Interviewer: This site on acylphosphatase from Rhodopseudomonas palustris poses a mixed chemical problem: a binder must cover a partly greasy helix while accommodating the polar groups on and around it. We start from a nanobody, with residues numbered sequentially along each chain.

The target is: MSTTIRQVMVRGRVQGVGYRAWLAMTAEAQGLEGWVRNRRDGSVEALLAGRETVVAEMISRCRTGPSAAHVDEVIVEEAGQDALNLRYAGERFSILSTL

The starting binder is: QVQLQESGGGLVQPGGSLRLSCAASGFTISEAFISWVRQAPGEGREWVSAIDGGGDTTYYADSVKGRFTIARDNVKNTLYLLMDSLKSDDTAVYYCARGVDDPETGEDSFIWGQGTQVTVSS

Predicted complex (target, then binder):
Amino acid sequence: MSTTIRQVMVRGRVQGVGYRAWLAMTAEAQGLEGWVRNRRDGSVEALLAGRETVVAEMISRCRTGPSAAHVDEVIVEEAGQDALNLRYAGERFSILSTL
Amino acid sequence: QVQLQESGGGLVQPGGSLRLSCAASGFTISEAFISWVRQAPGEGREWVSAIDGGGDTTYYADSVKGRFTIARDNVKNTLYLLMDSLKSDDTAVYYCARGVDDPETGEDSFIWGQGTQVTVSS
Repeated sequence: MSTTIRQVMVRGRVQGVGYRAWLAMTAEAQGLEGWVRNRRDGSVEALLAGRETVVAEMISRCRTGPSAAHVDEVIVEEAGQDALNLRYAGERFSILSTL
Repeated sequence: QVQLQESGGGLVQPGGSLRLSCAASGFTISEAFISWVRQAPGEGREWVSAIDGGGDTTYYADSVKGRFTIARDNVKNTLYLLMDSLKSDDTAVYYCARGVDDPETGEDSFIWGQGTQVTVSS
């Protein structure tokens, strides 16, 4: 079975509201691998890797986020396996430094 | 200044229980998404549990679901992790963590406490 990898860009009031922690926690609890980071433009960028249906469900949840978030837009693109290499050693799902 | 201080760790036998505390200052924990994270020696960080500020929605990693309970005391501004049925795999330093919204200083997404050691050994 192939692993689905998606890059997700989340725009809105999504920084400083617990979005990264919520995303990492929720994705890892569903068995997804990947990472999440803040971007300097105010968005949150994530990489989600796992079974296609699980990734799709996680992306749907990203449109809501934690209660303090106000998500305006979620943009999804395909990504390659090499994007997972940004994770920190020993972590299935990493929170990366702001880019 | 935001600060977090964990306590309540210790040495327990498998099947035992502990309650961890995270005293928060500089913010109101009832309004924050706040988490417990653990790190075993030589391992990456693992998300354990979290509670959302807006209505007490709770989250658990599959590895701890049914055994751990996250709770918050808004009067004491303190987060708790009630750990039951402890296993050797639960051995780690446990941290509470809160996200930081400062992209100019944000190397990490979180402010962490100093941690409290939990050791489960037979």

How do they meet?

Designer: Every structure and binding effect here is predicted by computation rather than measured. Binder F33, W47, Y59 and F110 cover the helix around target A21, W22 and M25, while binder D52 and D101 reach neighbouring loops. Each variant is compared with the incumbent, the best design so far.

Interviewer: Is D101Y, in CDR3, a neutral change for binding?

Designer: No, it is predicted to be detrimental. Binder D101 rests against target Q15 and G16 and hydrogen-bonds to the G16 backbone. Tyrosine cannot be placed reliably, perhaps because the ring fits that loop poorly. D101 stays.

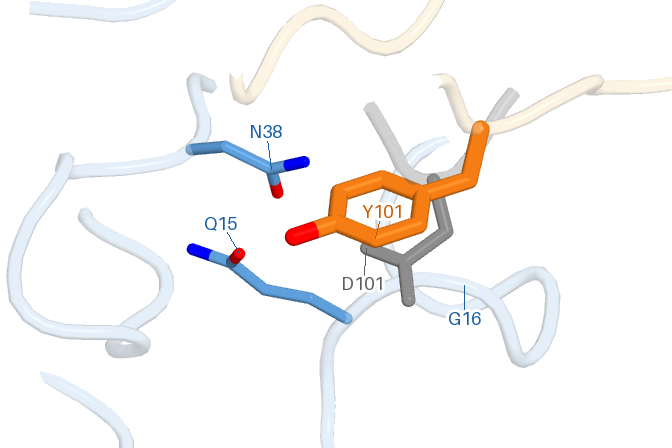
D101Y beside target Q15, G16 and N38, with the old side chain gray, the new one orange and target residues blue. In every panel, a dashed line is a polar contact in that particular model; the text goes by what most predictions agree on, which may be fewer bonds.

Interviewer: What would you anticipate from G99D, also in CDR3?

Designer: A large predicted improvement. Glycine makes no lasting contact, whereas aspartate lies against target G18 and forms a salt bridge with target R20. Pairing with that positive charge probably explains the gain. This variant becomes the incumbent.

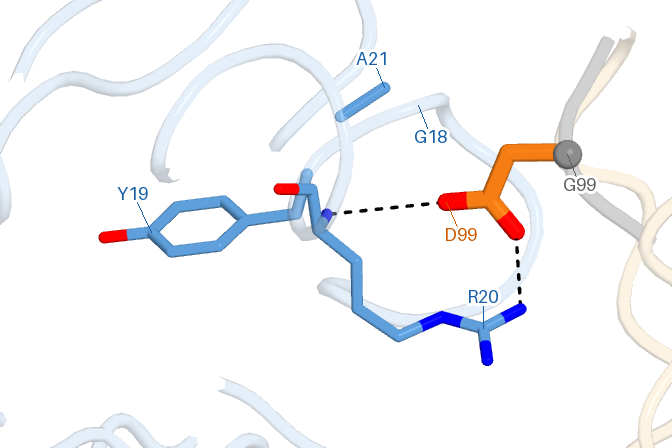
G99D with target G18, Y19, R20 and A21.

Interviewer: Summarise the consequence of F110Y, further along CDR3.

Designer: Predicted binding is essentially unaltered. Both rings contact target R20 and I95, and tyrosine trades packing on target A21 for a hydrogen bond to its backbone. Binder D99 gains contacts with target G16 and G18, but binder R45 loses a backbone hydrogen bond to target E91. These shifts may cancel, and F110 stays.

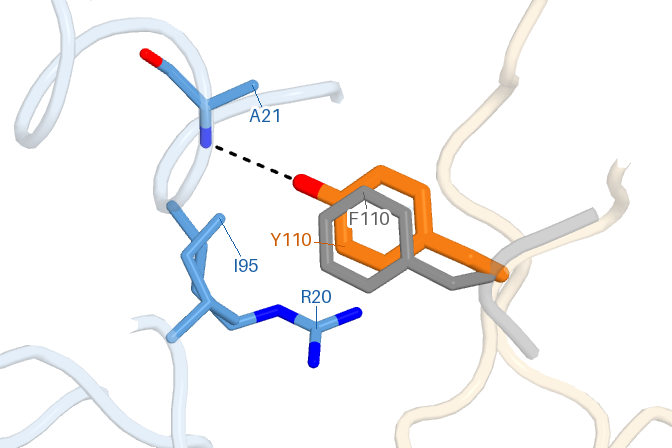
F110Y with target R20, A21 and I95.

Interviewer: Does D108L, in the same loop, weaken or strengthen binding?

Designer: It weakens predicted binding sharply. Binder D108 has a salt bridge to target R20, while leucine settles against target Q15 and N38. Binder E107 gains a salt bridge to target R40, but that apparently cannot compensate, so D108 is kept.

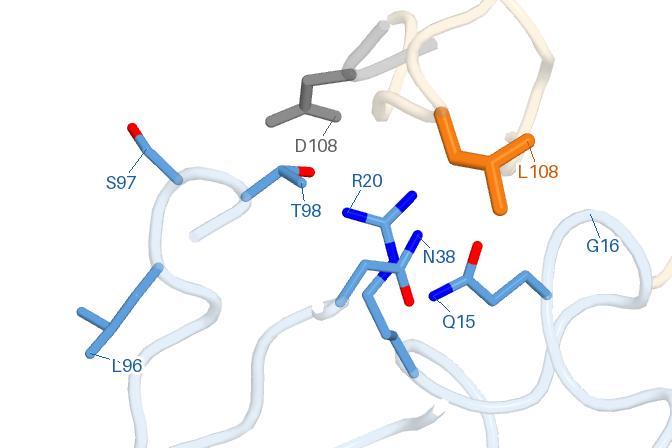
D108L with target Q15, R20, N38 and S97.

Interviewer: Is F33Y, in CDR1, neutral?

Designer: No, the prediction is worse, so F33 remains. Either ring sits against target G18, A21, W22 and P66, so the contacts don't explain it. Burying a hydroxyl without a partner is one possible cost.

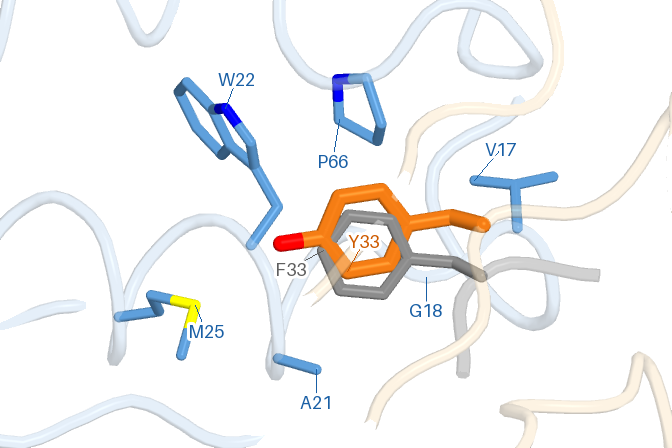
F33Y with target G18, A21, W22 and P66.

Interviewer: And what would you expect from F33R?

Designer: A steep predicted decline. The ring's packing gives way to an arginine with no dependable position. This largely apolar patch probably suits a flexible, charged side chain poorly.

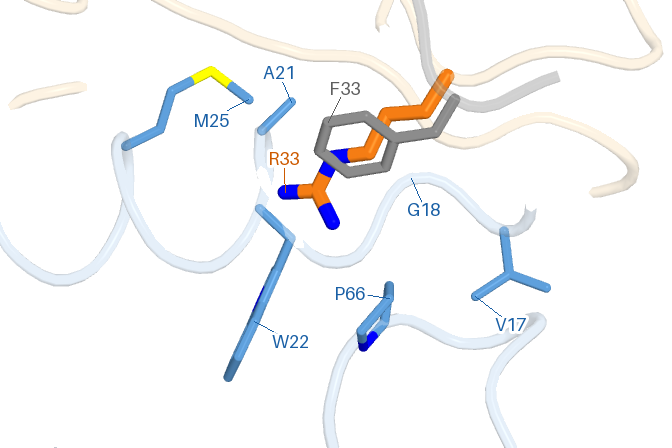
F33R with target G18, A21, W22 and P66.

Interviewer: Sum up F110L for me.

Designer: Reduced binding is predicted. Leucine keeps the contact with target I95 but loses target R20 and A21. Being hydrophobic seems insufficient without a ring's reach, and the incumbent stands.

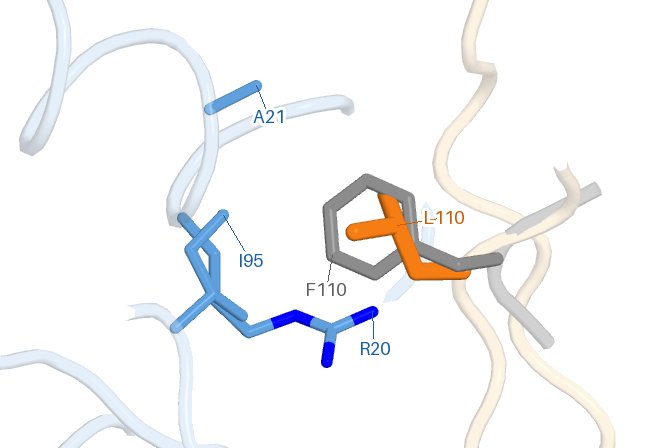
F110L with target R20, A21 and I95.

Interviewer: Does S35K, in CDR1, strengthen binding or weaken it?

Designer: It greatly weakens modelled binding. The small serine only grazes target A21, and lysine's placement is uncertain. There may be no room for a long, charged side chain beside the helix. S35 stays.

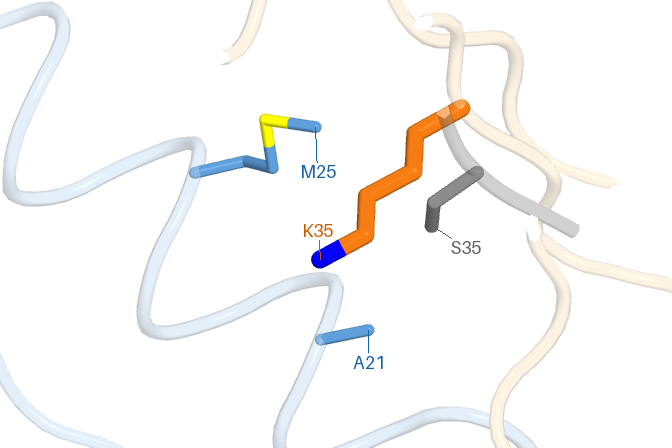
S35K with target A21 and M25.

Interviewer: Is D99S neutral as far as binding goes?

Designer: No, it is predicted to be very detrimental. Serine hydrogen-bonds to the backbone of target G18 but gives up the salt bridge to target R20. That suggests the charge matters, and D99 is retained.

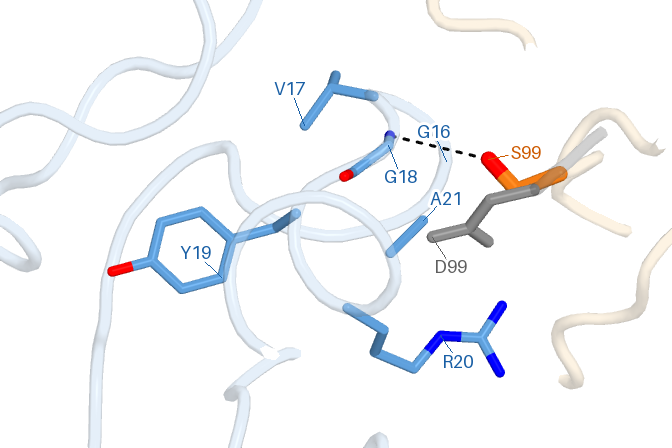
D99S with target G16, G18 and R20.

Interviewer: If you tried Y59E, in CDR2, what would you anticipate?

Designer: A large decline in computed binding. Tyrosine lies against target W22 and M25, while glutamate finds no clear position. A carboxylate is probably a poor partner for those aromatic and sulfur-containing side chains, so Y59 stays.

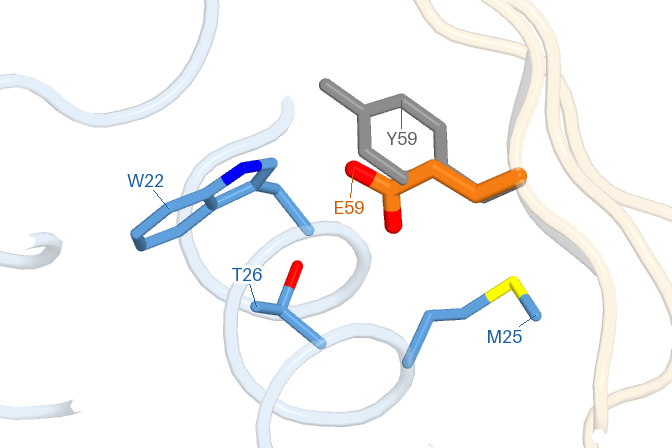
Y59E laid onto the earlier design's pose, with target W22, M25 and T26.

Interviewer: Summarise the effect of F110D.

Designer: Predicted binding is much reduced. Aspartate forms a salt bridge with target R20 but loses the ring's packing against target R20, A21 and I95. Charge pairing apparently cannot replace that coverage here, and the change is dropped.

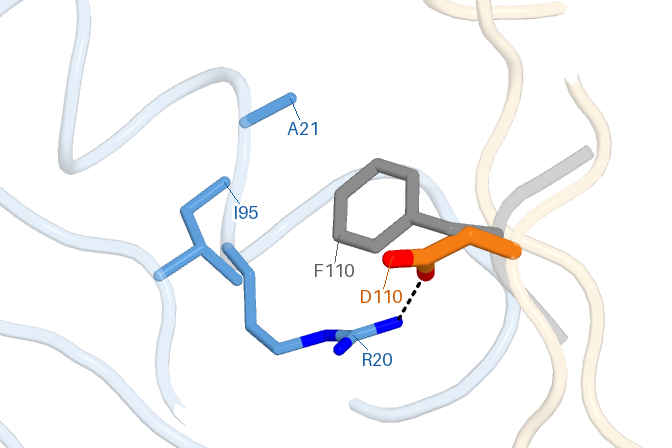
F110D with target R20, A21 and I95.

Interviewer: Does D52L, in CDR2, weaken or strengthen binding?

Designer: It weakens it severely in the prediction. Binder D52 nestles against target P66 and S67, hydrogen-bonding to the serine's backbone and side chain. Leucine's side chain cannot make those bonds, which may be why it has no settled placement. D52 remains.

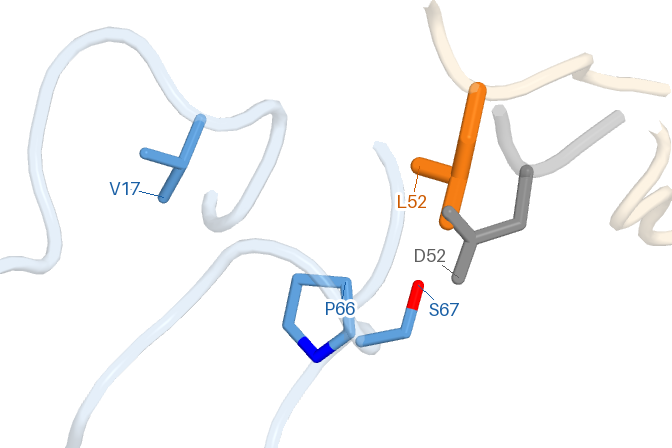
D52L with target V17, P66 and S67.

Interviewer: Is D99N a neutral change?

Designer: No, it is expected to be detrimental. Asparagine is similar in size but uncharged, and it only brushes target G16, V17 and G18. The lost salt bridge to target R20 again points to charge, and the incumbent holds.

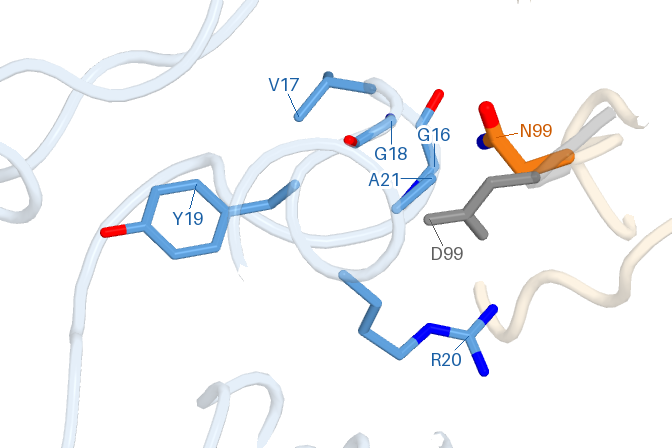
D99N with target G16, V17, G18 and R20.

Interviewer: What would you anticipate from I29V, in CDR1?

Designer: Essentially no change in predicted binding. Neither side chain consistently touches the target, so the trim probably matters little to the interface. I29 stays.

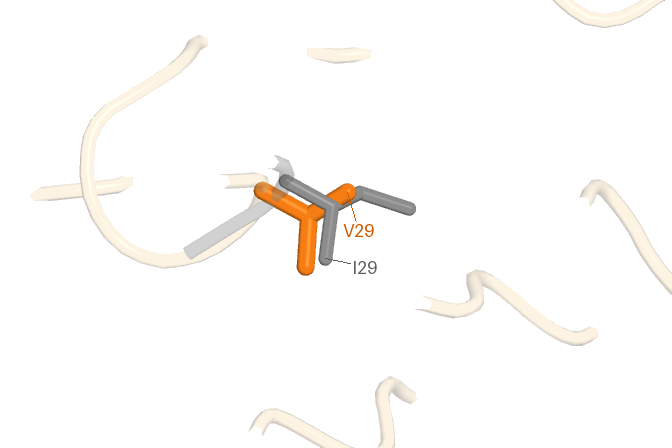
I29V, with no target residue close enough to be drawn.

Interviewer: How would you summarise D52N?

Designer: Greatly reduced binding is predicted. Asparagine only skims target S67, without the hydrogen bonds. Binder F33 also loses target G18 and P66 while binder W47 gains target E28, suggesting a shifted interface. The carboxylate seems to anchor this edge, and it is kept.

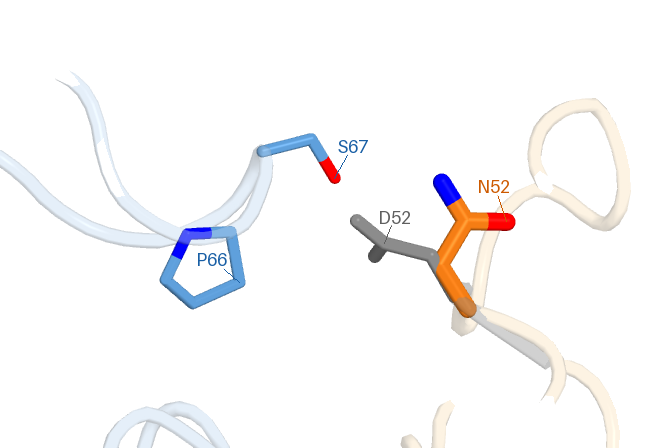
D52N with target P66 and S67.

Interviewer: Does A32H, in CDR1, weaken or strengthen binding?

Designer: It strengthens predicted binding and becomes the incumbent. Neither residue steadily touches the target, so the effect may be indirect. Binder D99 gains packing on target G16 and a hydrogen bond to the backbone of target G18, while binder D108 swaps its salt bridge with target R20 for a backbone hydrogen bond. F110Y shows the same D99 gains without benefit, so the cause remains unclear.

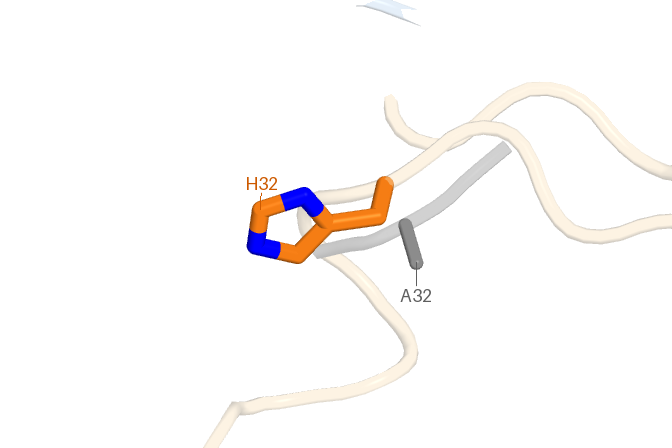
A32H, with no target residue near enough to be shown.

Interviewer: Which design is best overall?

Designer: G99D+A32H, which is predicted to bind far better than the start, with a confidently modelled interface.

Its sequence is: QVQLQESGGGLVQPGGSLRLSCAASGFTISEHFISWVRQAPGEGREWVSAIDGGGDTTYYADSVKGRFTIARDNVKNTLYLLMDSLKSDDTAVYYCARDVDDPETGEDSFIWGQGTQVTVSS

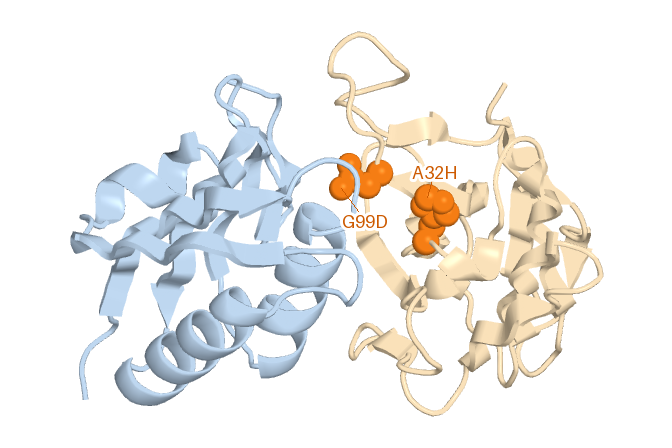
The final complex, with the target pale blue, the binder pale orange and the G99D+A32H side chains as orange spheres.

Interviewer: So what does this target want from a binder?

Designer: The predictions favor aromatic rings over the helix, flanked by aspartates. Binder F33 covers target G18, A21, W22 and P66, binder Y59 meets target W22 and M25, and framework W47 lies against target M25 and I95. Binder position 110 takes phenylalanine or tyrosine against target R20 and I95.

Among the aspartates, binder D99 pairs with target R20 and binder D52 hydrogen-bonds to target S67, and even asparagine falls short at either position. Binder D101, beside target Q15, fares better than tyrosine, and binder D108, beside target R20 and S97, far better than leucine. Histidine is favored over alanine at binder position 32, though it has no steady target contact.

The predictions argue against replacing those aspartates with uncharged residues, adding a hydroxyl to binder F33, shrinking binder F110, putting lysine at binder position 35, or trading the binder's rings at 33, 59 and 110 for charged side chains.